Rounds of mutation in a nanobody against an HMA domain-containing protein

The target is an HMA domain-containing protein from Prolixibacteraceae: MKTSLLLSLFILIAVACNQKDTKTAPEKAVADIELVYHVEGMTCDHCEMSIQKGVNELEGIAEVQANHEDSTTRVVYNPSVTDPGKIMAAIEKRGYRVVK
The starting nanobody, the first reference, with residues numbered sequentially along the chain: QVQLVESGGGSAQPGGSLRLSCAVSGSLSGLKAMGWFRQAPGKQRELVARIYKRSGTTNYADSVKGRFTISRDNGWNTVYLQSNSLKPEDSAVYYCNVIKYNEDTLLNDHYWGQGTQVTVSS

Structure prediction before any mutation:
């Protein structure tokens, strides 16, 4: 029988196959949450890239995909690390308006 | 590109321990997080533990809190899952996962290992 004492670690914790395809959407983990924001002011691919860059500066983002054709930004995030308000603020910091 | 190879799986008795390792080779440019997922037959793949590069923050599924510990070496070339107090419901294929931000596409890329089987006898 193996004995392993890891009690102190609680305090510190402080708790695919084929690459031929271009990046597929990440497989959503049970703990991560998907949220879709409606975002005004996206008119082109450059707008999408700006939103994606801004949101990806947050920790806890597994995926962000902005789409100017339907005015959406889909985010998959870890709710123990970030939250919908921080994500919305990141989008708005790039100069776009999140519609509630 | 990044390649991930898991090791350390195998059979355990209830209450036993296993230490899983994931060897990470290739560029770590843009590394955001490393983690462990598991999938039992007929079930969805679920997050077990994740560690974030910037903050060092760790995150665990409720079902493993207090029993499992994620860690890594200083260079992020290996991520570990110390799995203690194992239960039959911990039996699954365990997958290593790496998230990297791609500065060319401005998207996150996910990389997965081939998996290592953990079997805890009932």
């Amino acid at each position: 029988m193996k004995t392993s004492l890891l009690l102190s670690l609680f305090i510190l914790i402080a708790v695919a196959c084929n690459q031929k395809d271009t990046k597929t959407a990440p497989e959503k983990a049970v703990a991560d949450i998907e949220l879709v924001y409606h975002v005004e002011g996206m008119t082109c691919d450059h707008c999408e890239m700006s939103i994606q860059k801004g949101v990806n500066e947050l920790e806890g983002i597994a995926e962000v995909q902005a789409n100017h054709e339907d005015s959406t930004t889909r985010v998959v995030y870890n709710p123990s690390v970030t939250d919908p308000g921080k994500i919305m603020a990141a989008i708005e910091k790039r100069g776009y308006r999140v519609v509630k | 590109q990044v390649q991930l190879v898991e090791s350390g799986g195998g059979s355990a008795q209830p209450g036993g321990s296993l230490r899983l390792s994931c060897a990470v080779s290739g560029s770590l440019s843009g590394l955001k997080a490393m983690g462990w997922f598991r999938q039992a037959p007929g079930k969805q793949r679920e997050l077990v533990a994740r560690i974030y590069k910037r903050s060092g923050t760790t995150n665990y599924a409720d079902s493993v809190k207090g029993r499992f510990t994620i860690s890594r070496d200083n260079g992020w070339n290996t991520v570990y899952l110390q799995s203690n107090s194992l239960k039959p419901e911990d039996s699954a294929v365990y997958y290593c996962n790496v998230i990297k931000y791609n500065e060319d596409t401005l998207l996150n890329d996910h990389y997965w290992g081939q998996g290592t089987q953990v079997t805890v006898s009932s």
Every structure, contact and outcome described here was computed, not measured in a laboratory.

The first round combined Y52H and N59S, both in CDR2, and the pair was predicted to be damaging. In the reference, the binder's Y52 packed on the target's E59, G60 and V81 and hydrogen-bonded to N78, while N59 hydrogen-bonded to N78 and S80. H52 lost the packing on G60, S59 lost the bond to S80, and the modelled pose shifted. Both replacements are smaller, which may have thinned the contact, but the two effects can't be separated. The starting design remained the reference.

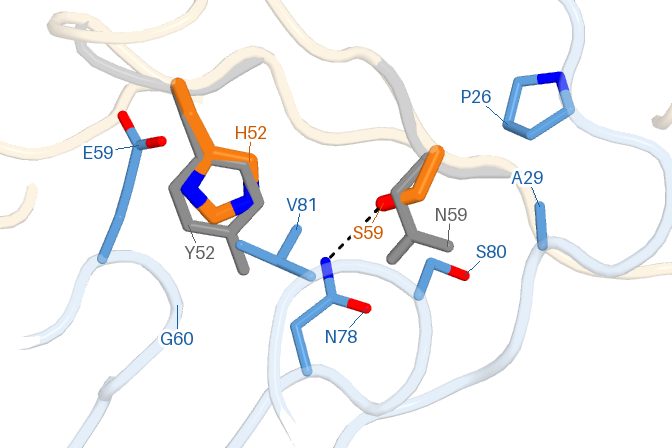
Close-up of Y52H and N59S, with the old side chains gray, the new ones orange and target residues P26, A29, E59, G60, N78, S80 and V81 blue. Each close-up shows one of several predicted models, with close polar atoms joined by dashes; some don't hold up in repeat predictions, and the text doesn't count them.

Y52R was tested next, alone, and was predicted to be strongly damaging. The model could no longer place the binder with confidence, so no new contacts can be read. What was at risk is clear: the packing of Y52 on E59, G60 and V81, and its hydrogen bond to N78. A flexible, charged arginine probably makes a poor substitute for a flat aromatic ring here. The reference did not change.

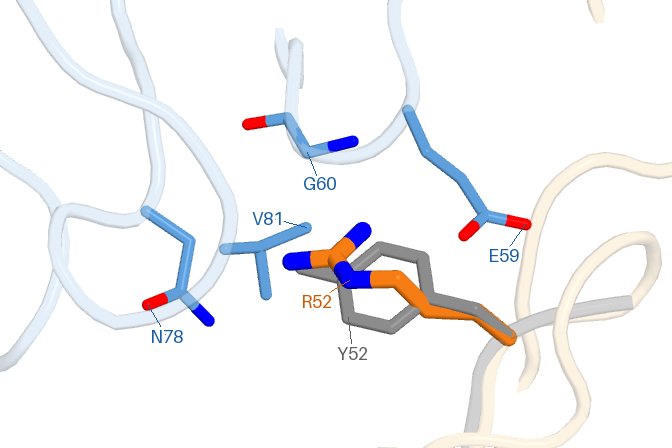
Close-up of Y52R, with target residues E59, G60, N78 and V81.

The following round paired S55K with T58I, again in CDR2, and was predicted to be strongly damaging. S55 had hydrogen-bonded to the target's E59 through both its backbone and its side chain; T58 had no steady contact with the target. With the pair in place, the predicted pose lost its reliability. Lysine's much greater bulk at 55 is a plausible cause, though T58I can't be cleared. The starting design was kept.

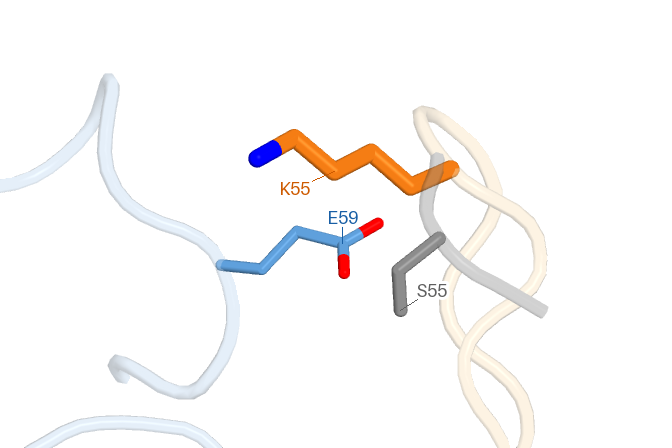
Close-up of S55K, with target residue E59.

Y52N was then combined with L106N, which lies in CDR3, and the pair was predicted to be tolerated, ranking about level with the reference. N52 kept only the packing on E59. At 106, leucine's packing on M49 gave way to packing on Q52 and K53 plus a backbone hydrogen bond to N56, and the backbone of T105 gained a bond to Q52. These CDR3 gains may have offset the CDR2 losses as the pose shifted. With no clear improvement, the pair was not carried forward.

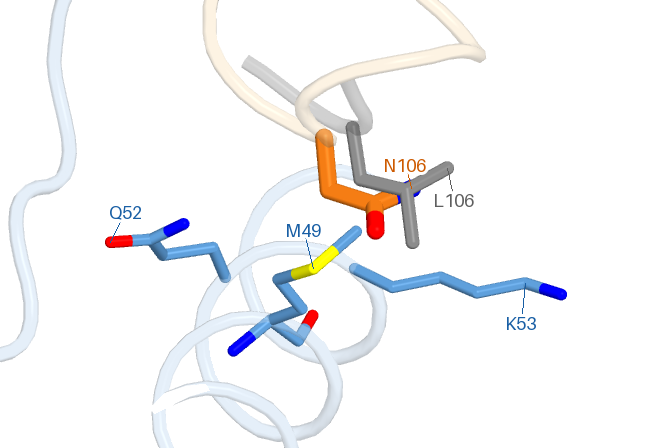
Close-up of L106N, with target residues M49, Q52 and K53.

S55N, made alone, was predicted to be strongly damaging. Asparagine is polar and can hydrogen-bond, as serine can, yet the model no longer gave a dependable pose. Since S55 touches E59 through both backbone and side chain, the likeliest problem is size: even a modestly larger residue may not fit. The reference still had S55.

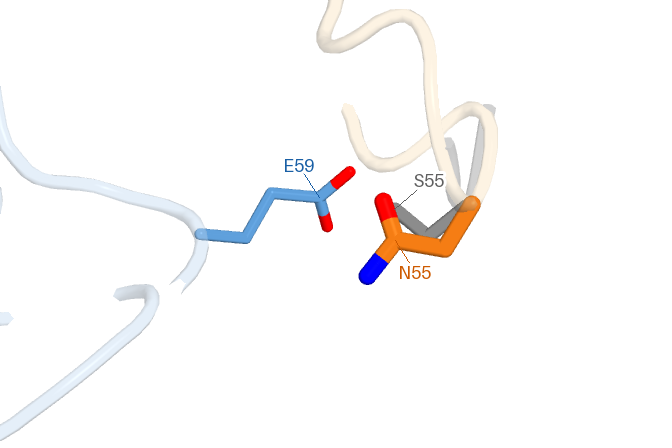
Close-up of S55N, with target residue E59.

R50N, another single CDR2 mutation, was predicted to be strongly damaging. R50 formed a salt bridge with the target's D32. Asparagine carries no charge and can't form one, which probably explains the loss of a credible pose. R50 was retained.

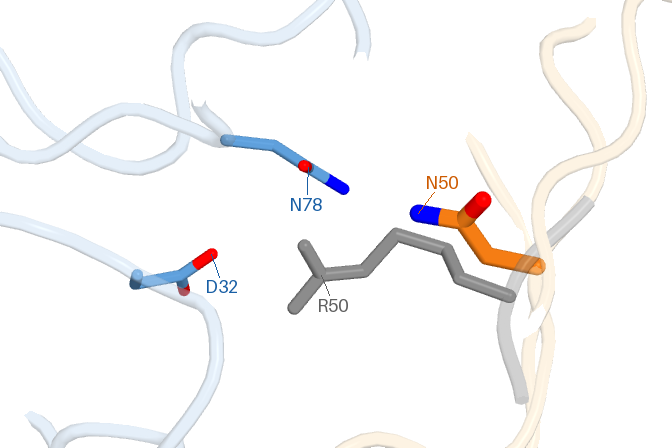
Close-up of R50N, with target residues D32 and N78.

Position 52 came up again with Y52K, which was predicted to be strongly damaging. As with arginine, the binding pose became uncertain. Lysine is positively charged and has no ring, so it probably could not replace the tyrosine's packing on E59, G60 and V81. Y52 stayed in the reference.

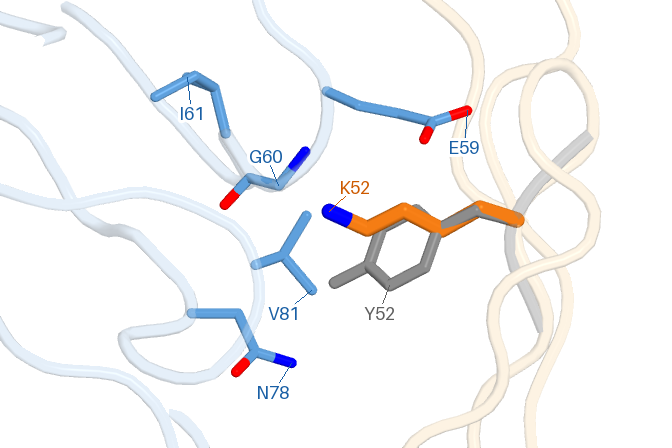
Close-up of Y52K, with target residues E59, G60, I61, N78 and V81.

Y52L removed the ring without adding charge, and it too was predicted to be damaging, though less severely than arginine or lysine. Once more the placement was not trustworthy. Leucine is greasy enough to pack, but it can't hydrogen-bond to N78 through its side chain, and it lacks the broad face of tyrosine; either shortfall could matter. The reference was unchanged.

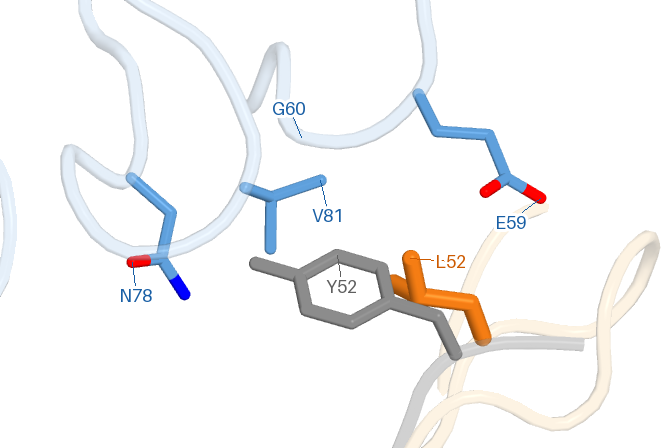
Close-up of Y52L, with target residues E59, G60, N78 and V81.

The next round joined S55F in CDR2 to N108W in CDR3, and was predicted to be strongly damaging. N108 had been a busy residue: its side chain hydrogen-bonded to N56 and to the backbones of I61 and A62, and it packed on A62. Tryptophan is far larger and can't reproduce that set of bonds, while phenylalanine at 55 lacks serine's hydroxyl. No reliable pose emerged, and the pair hides which change did more harm. Neither was kept.

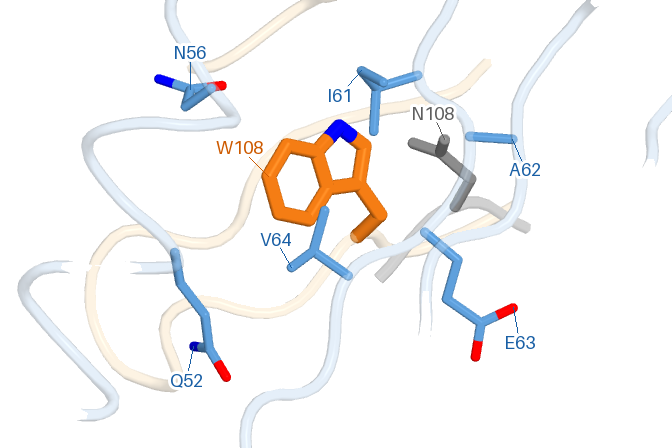
Close-up of N108W, with target residues Q52, N56, I61, A62, E63 and V64.

K32R, in CDR1, was combined with N59I, in CDR2, and the pair was predicted to be advantageous. K32 had hydrogen-bonded to the side chain and backbone of N56; R32 instead bonded to the backbones of N56 and L58. I59 gave up the bonds to N78 and S80 and packed on V30 and N78. Y52 lost its bond to N78 as the pose shifted. Arginine's wider hydrogen-bonding group may help it span two backbone sites, but the credit belongs to the pair. Both mutations entered the new reference.

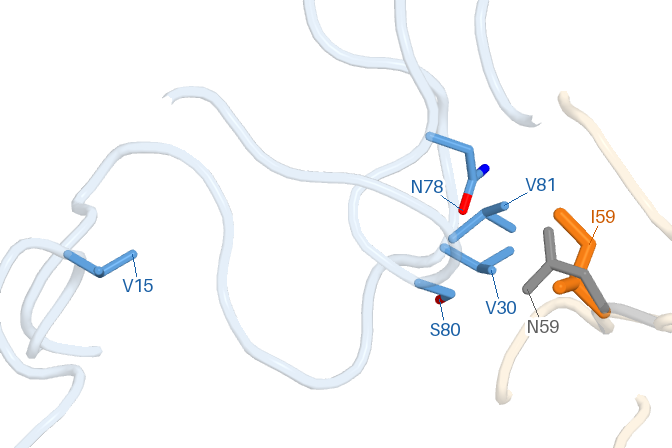
Close-up of N59I, with target residues V15, V30, N78, S80 and V81.

On that background, R32Y and N108K were tried together and predicted to be strongly damaging. Y32 bonded to the backbones of L58 and G60 and packed on E59, but lost N56. K108 kept the bond to the I61 backbone and packed on N56, losing its hydrogen bonds to N56 and A62. The pose shifted, the R50 salt bridge with D32 disappeared, and I59 lost its packing. Losing arginine's charge and asparagine's compact polar group may both have contributed. The reference kept R32 and N108.

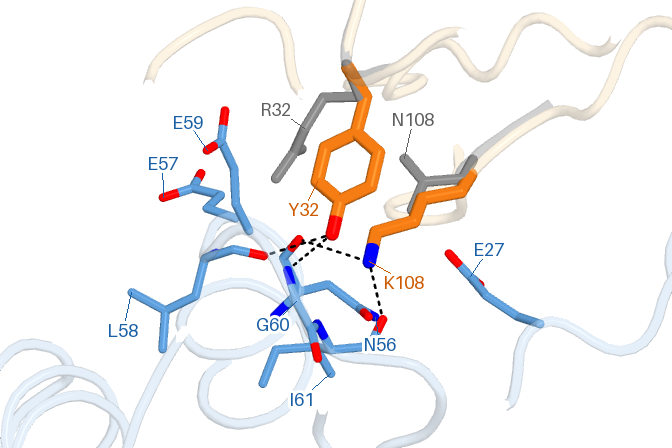
Close-up of R32Y and N108K, with target residues E27, N56, E57, L58, E59, G60 and I61.

T58K in CDR2 and T105N in CDR3 came next, and together were predicted to be advantageous. K58, like T58, made no steady contact with the target. N105 gained a backbone hydrogen bond to Q52, where T105 had made only marginal contact, while I59 lost its packing on V30. The new bond may have helped, but the contacts don't show what K58 contributed, if anything. Both mutations were carried forward.

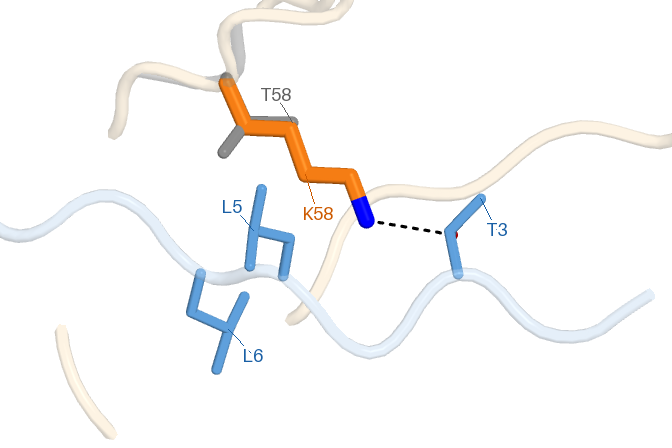
Close-up of T58K, with target residues T3, L5 and L6.

L106T, a single CDR3 mutation, was predicted to be advantageous. L106 had packed on M49 and K53, with a backbone bond to N56; T106 packed on M49 alone and formed a backbone bond to Q52. Around it, the Y101 side chain gained a bond to the backbone of N56, and the backbones of N105 and L107 each gained a bond to N56. I99 lost its packing on A62, and L107 its packing on Q52. Threonine's smaller side chain may have let the loop settle closer to the helix. T106 joined the reference.

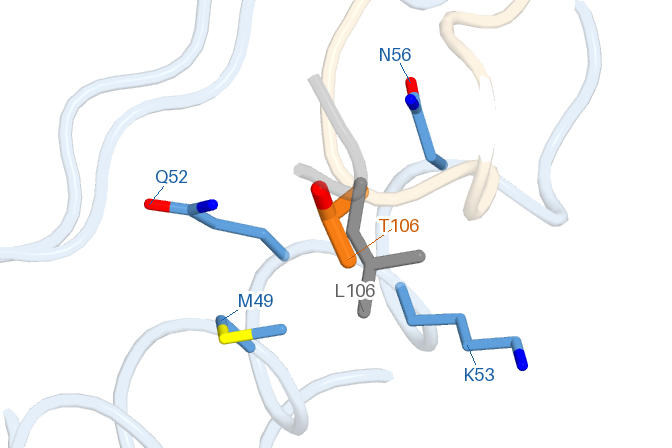
Close-up of L106T, with target residues M49, Q52, K53 and N56.

Y101Q and N108H, both in CDR3, were then tested together and predicted to be strongly damaging. Q101 lost all steady contact, including tyrosine's packing on N56. H108 kept its bonds to N56 and the I61 backbone but lost the one to the A62 backbone. R32 also lost its bond to the N56 side chain and its packing there. The missing aromatic ring at 101 is a reasonable suspect, though the pair leaves this open. The reference stood.

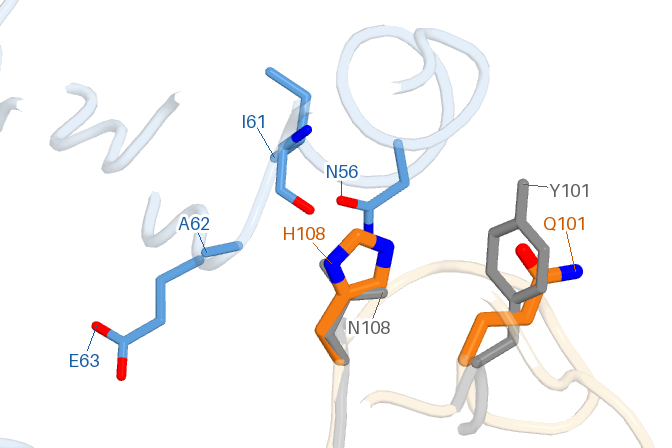
Close-up of N108H and Y101Q, with target residues N56, I61, A62 and E63.

R32Y returned, now with L107N, and the combination was predicted to be strongly damaging. R32 had bonded to N56 and to the backbones of N56, L58 and I61; Y32 reached the backbones of L58, G60 and I61 but lost N56 entirely. N107 exchanged a backbone bond to N56 for a side-chain bond to Q52. N108 lost its bonds to the backbones of I61 and A62, while R54 gained a salt bridge with E59. Uncharged tyrosine may suit this spot less well than arginine, but the partner mutation clouds the case. Neither was adopted.

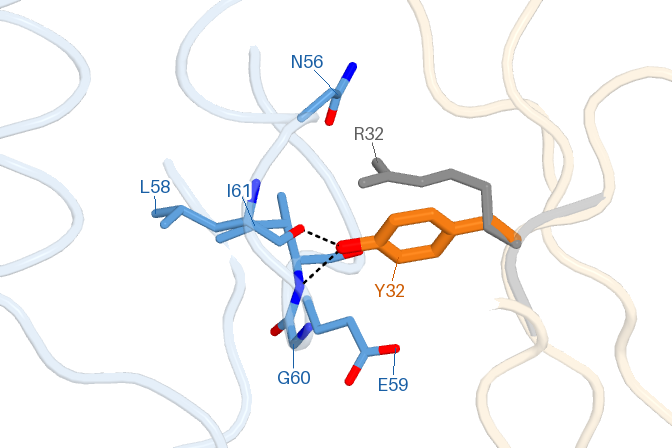
Close-up of R32Y, with target residues N56, L58, E59, G60 and I61.

R54S and I59S, two CDR2 mutations, were predicted to be damaging as a pair. R54 had bonded through its side chain to the E57 backbone and through its own backbone to E59; S54 was left with only slight contact with E59. S59 replaced isoleucine's packing on N78 with a hydrogen bond, and Y52 regained its bond to N78, but T106 lost its bond to Q52. Serine is probably too short to reach as R54 did. The reference was not altered.

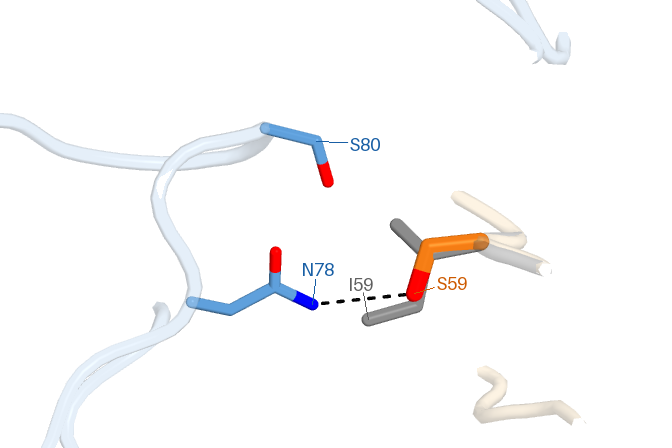
Close-up of I59S, with target residues N78 and S80.

R50I was made alone and predicted to be strongly damaging. It removed the salt bridge with D32, and confidence in the pose went with it. An uncharged, greasy side chain facing an acidic residue is a likely mismatch. R50 stayed.

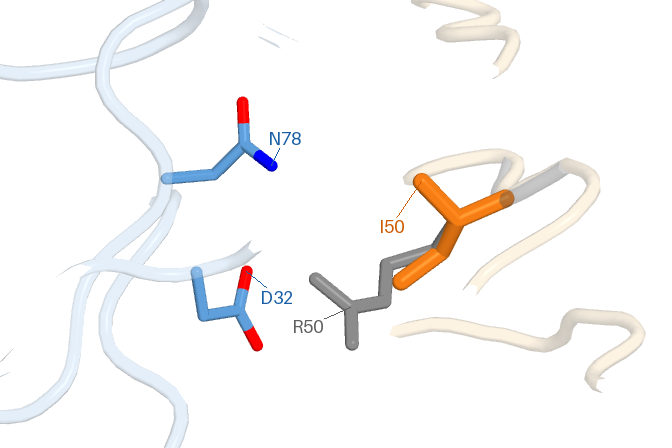
Close-up of R50I, with target residues D32 and N78.

The best design overall was therefore the reference reached with L106T, which carries K32R, T58K, N59I, T105N and L106T relative to the start. Together these were predicted to be strongly advantageous, with a confident modelled interface.

The final sequence: QVQLVESGGGSAQPGGSLRLSCAVSGSLSGLRAMGWFRQAPGKQRELVARIYKRSGTKIYADSVKGRFTISRDNGWNTVYLQSNSLKPEDSAVYYCNVIKYNEDNTLNDHYWGQGTQVTVSS

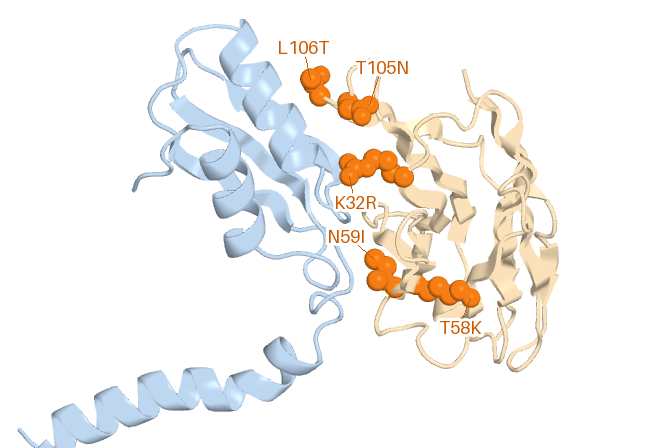
The whole final complex, with the target pale blue, the binder pale orange and the side chains that differ from the start shown as orange spheres.

The predictions favor a binder that meets this target with a few specific side chains. Position 50 needs a positive charge to pair with D32; both uncharged replacements failed on their own. Position 55 favors small serine beside E59: asparagine failed alone, and lysine and phenylalanine failed in pairs. Position 52 favors tyrosine against E59, G60 and V81; arginine, lysine and leucine are best avoided, though asparagine was tolerated alongside L106N.

Around N56 and the strand at A62, the predictions favor arginine at 32, tyrosine at 101 and compact, polar asparagine at 108, although their replacements were tested only in pairs. At 106, threonine was preferred to leucine in a direct test. Isoleucine at 59 and asparagine at 105 arrived in favorable pairs, so their own shares are unknown, as is that of K58, which has no steady contact. Keeping arginine at 54 and leucine at 107 is the cautious choice, since changes there fared badly, but only in company.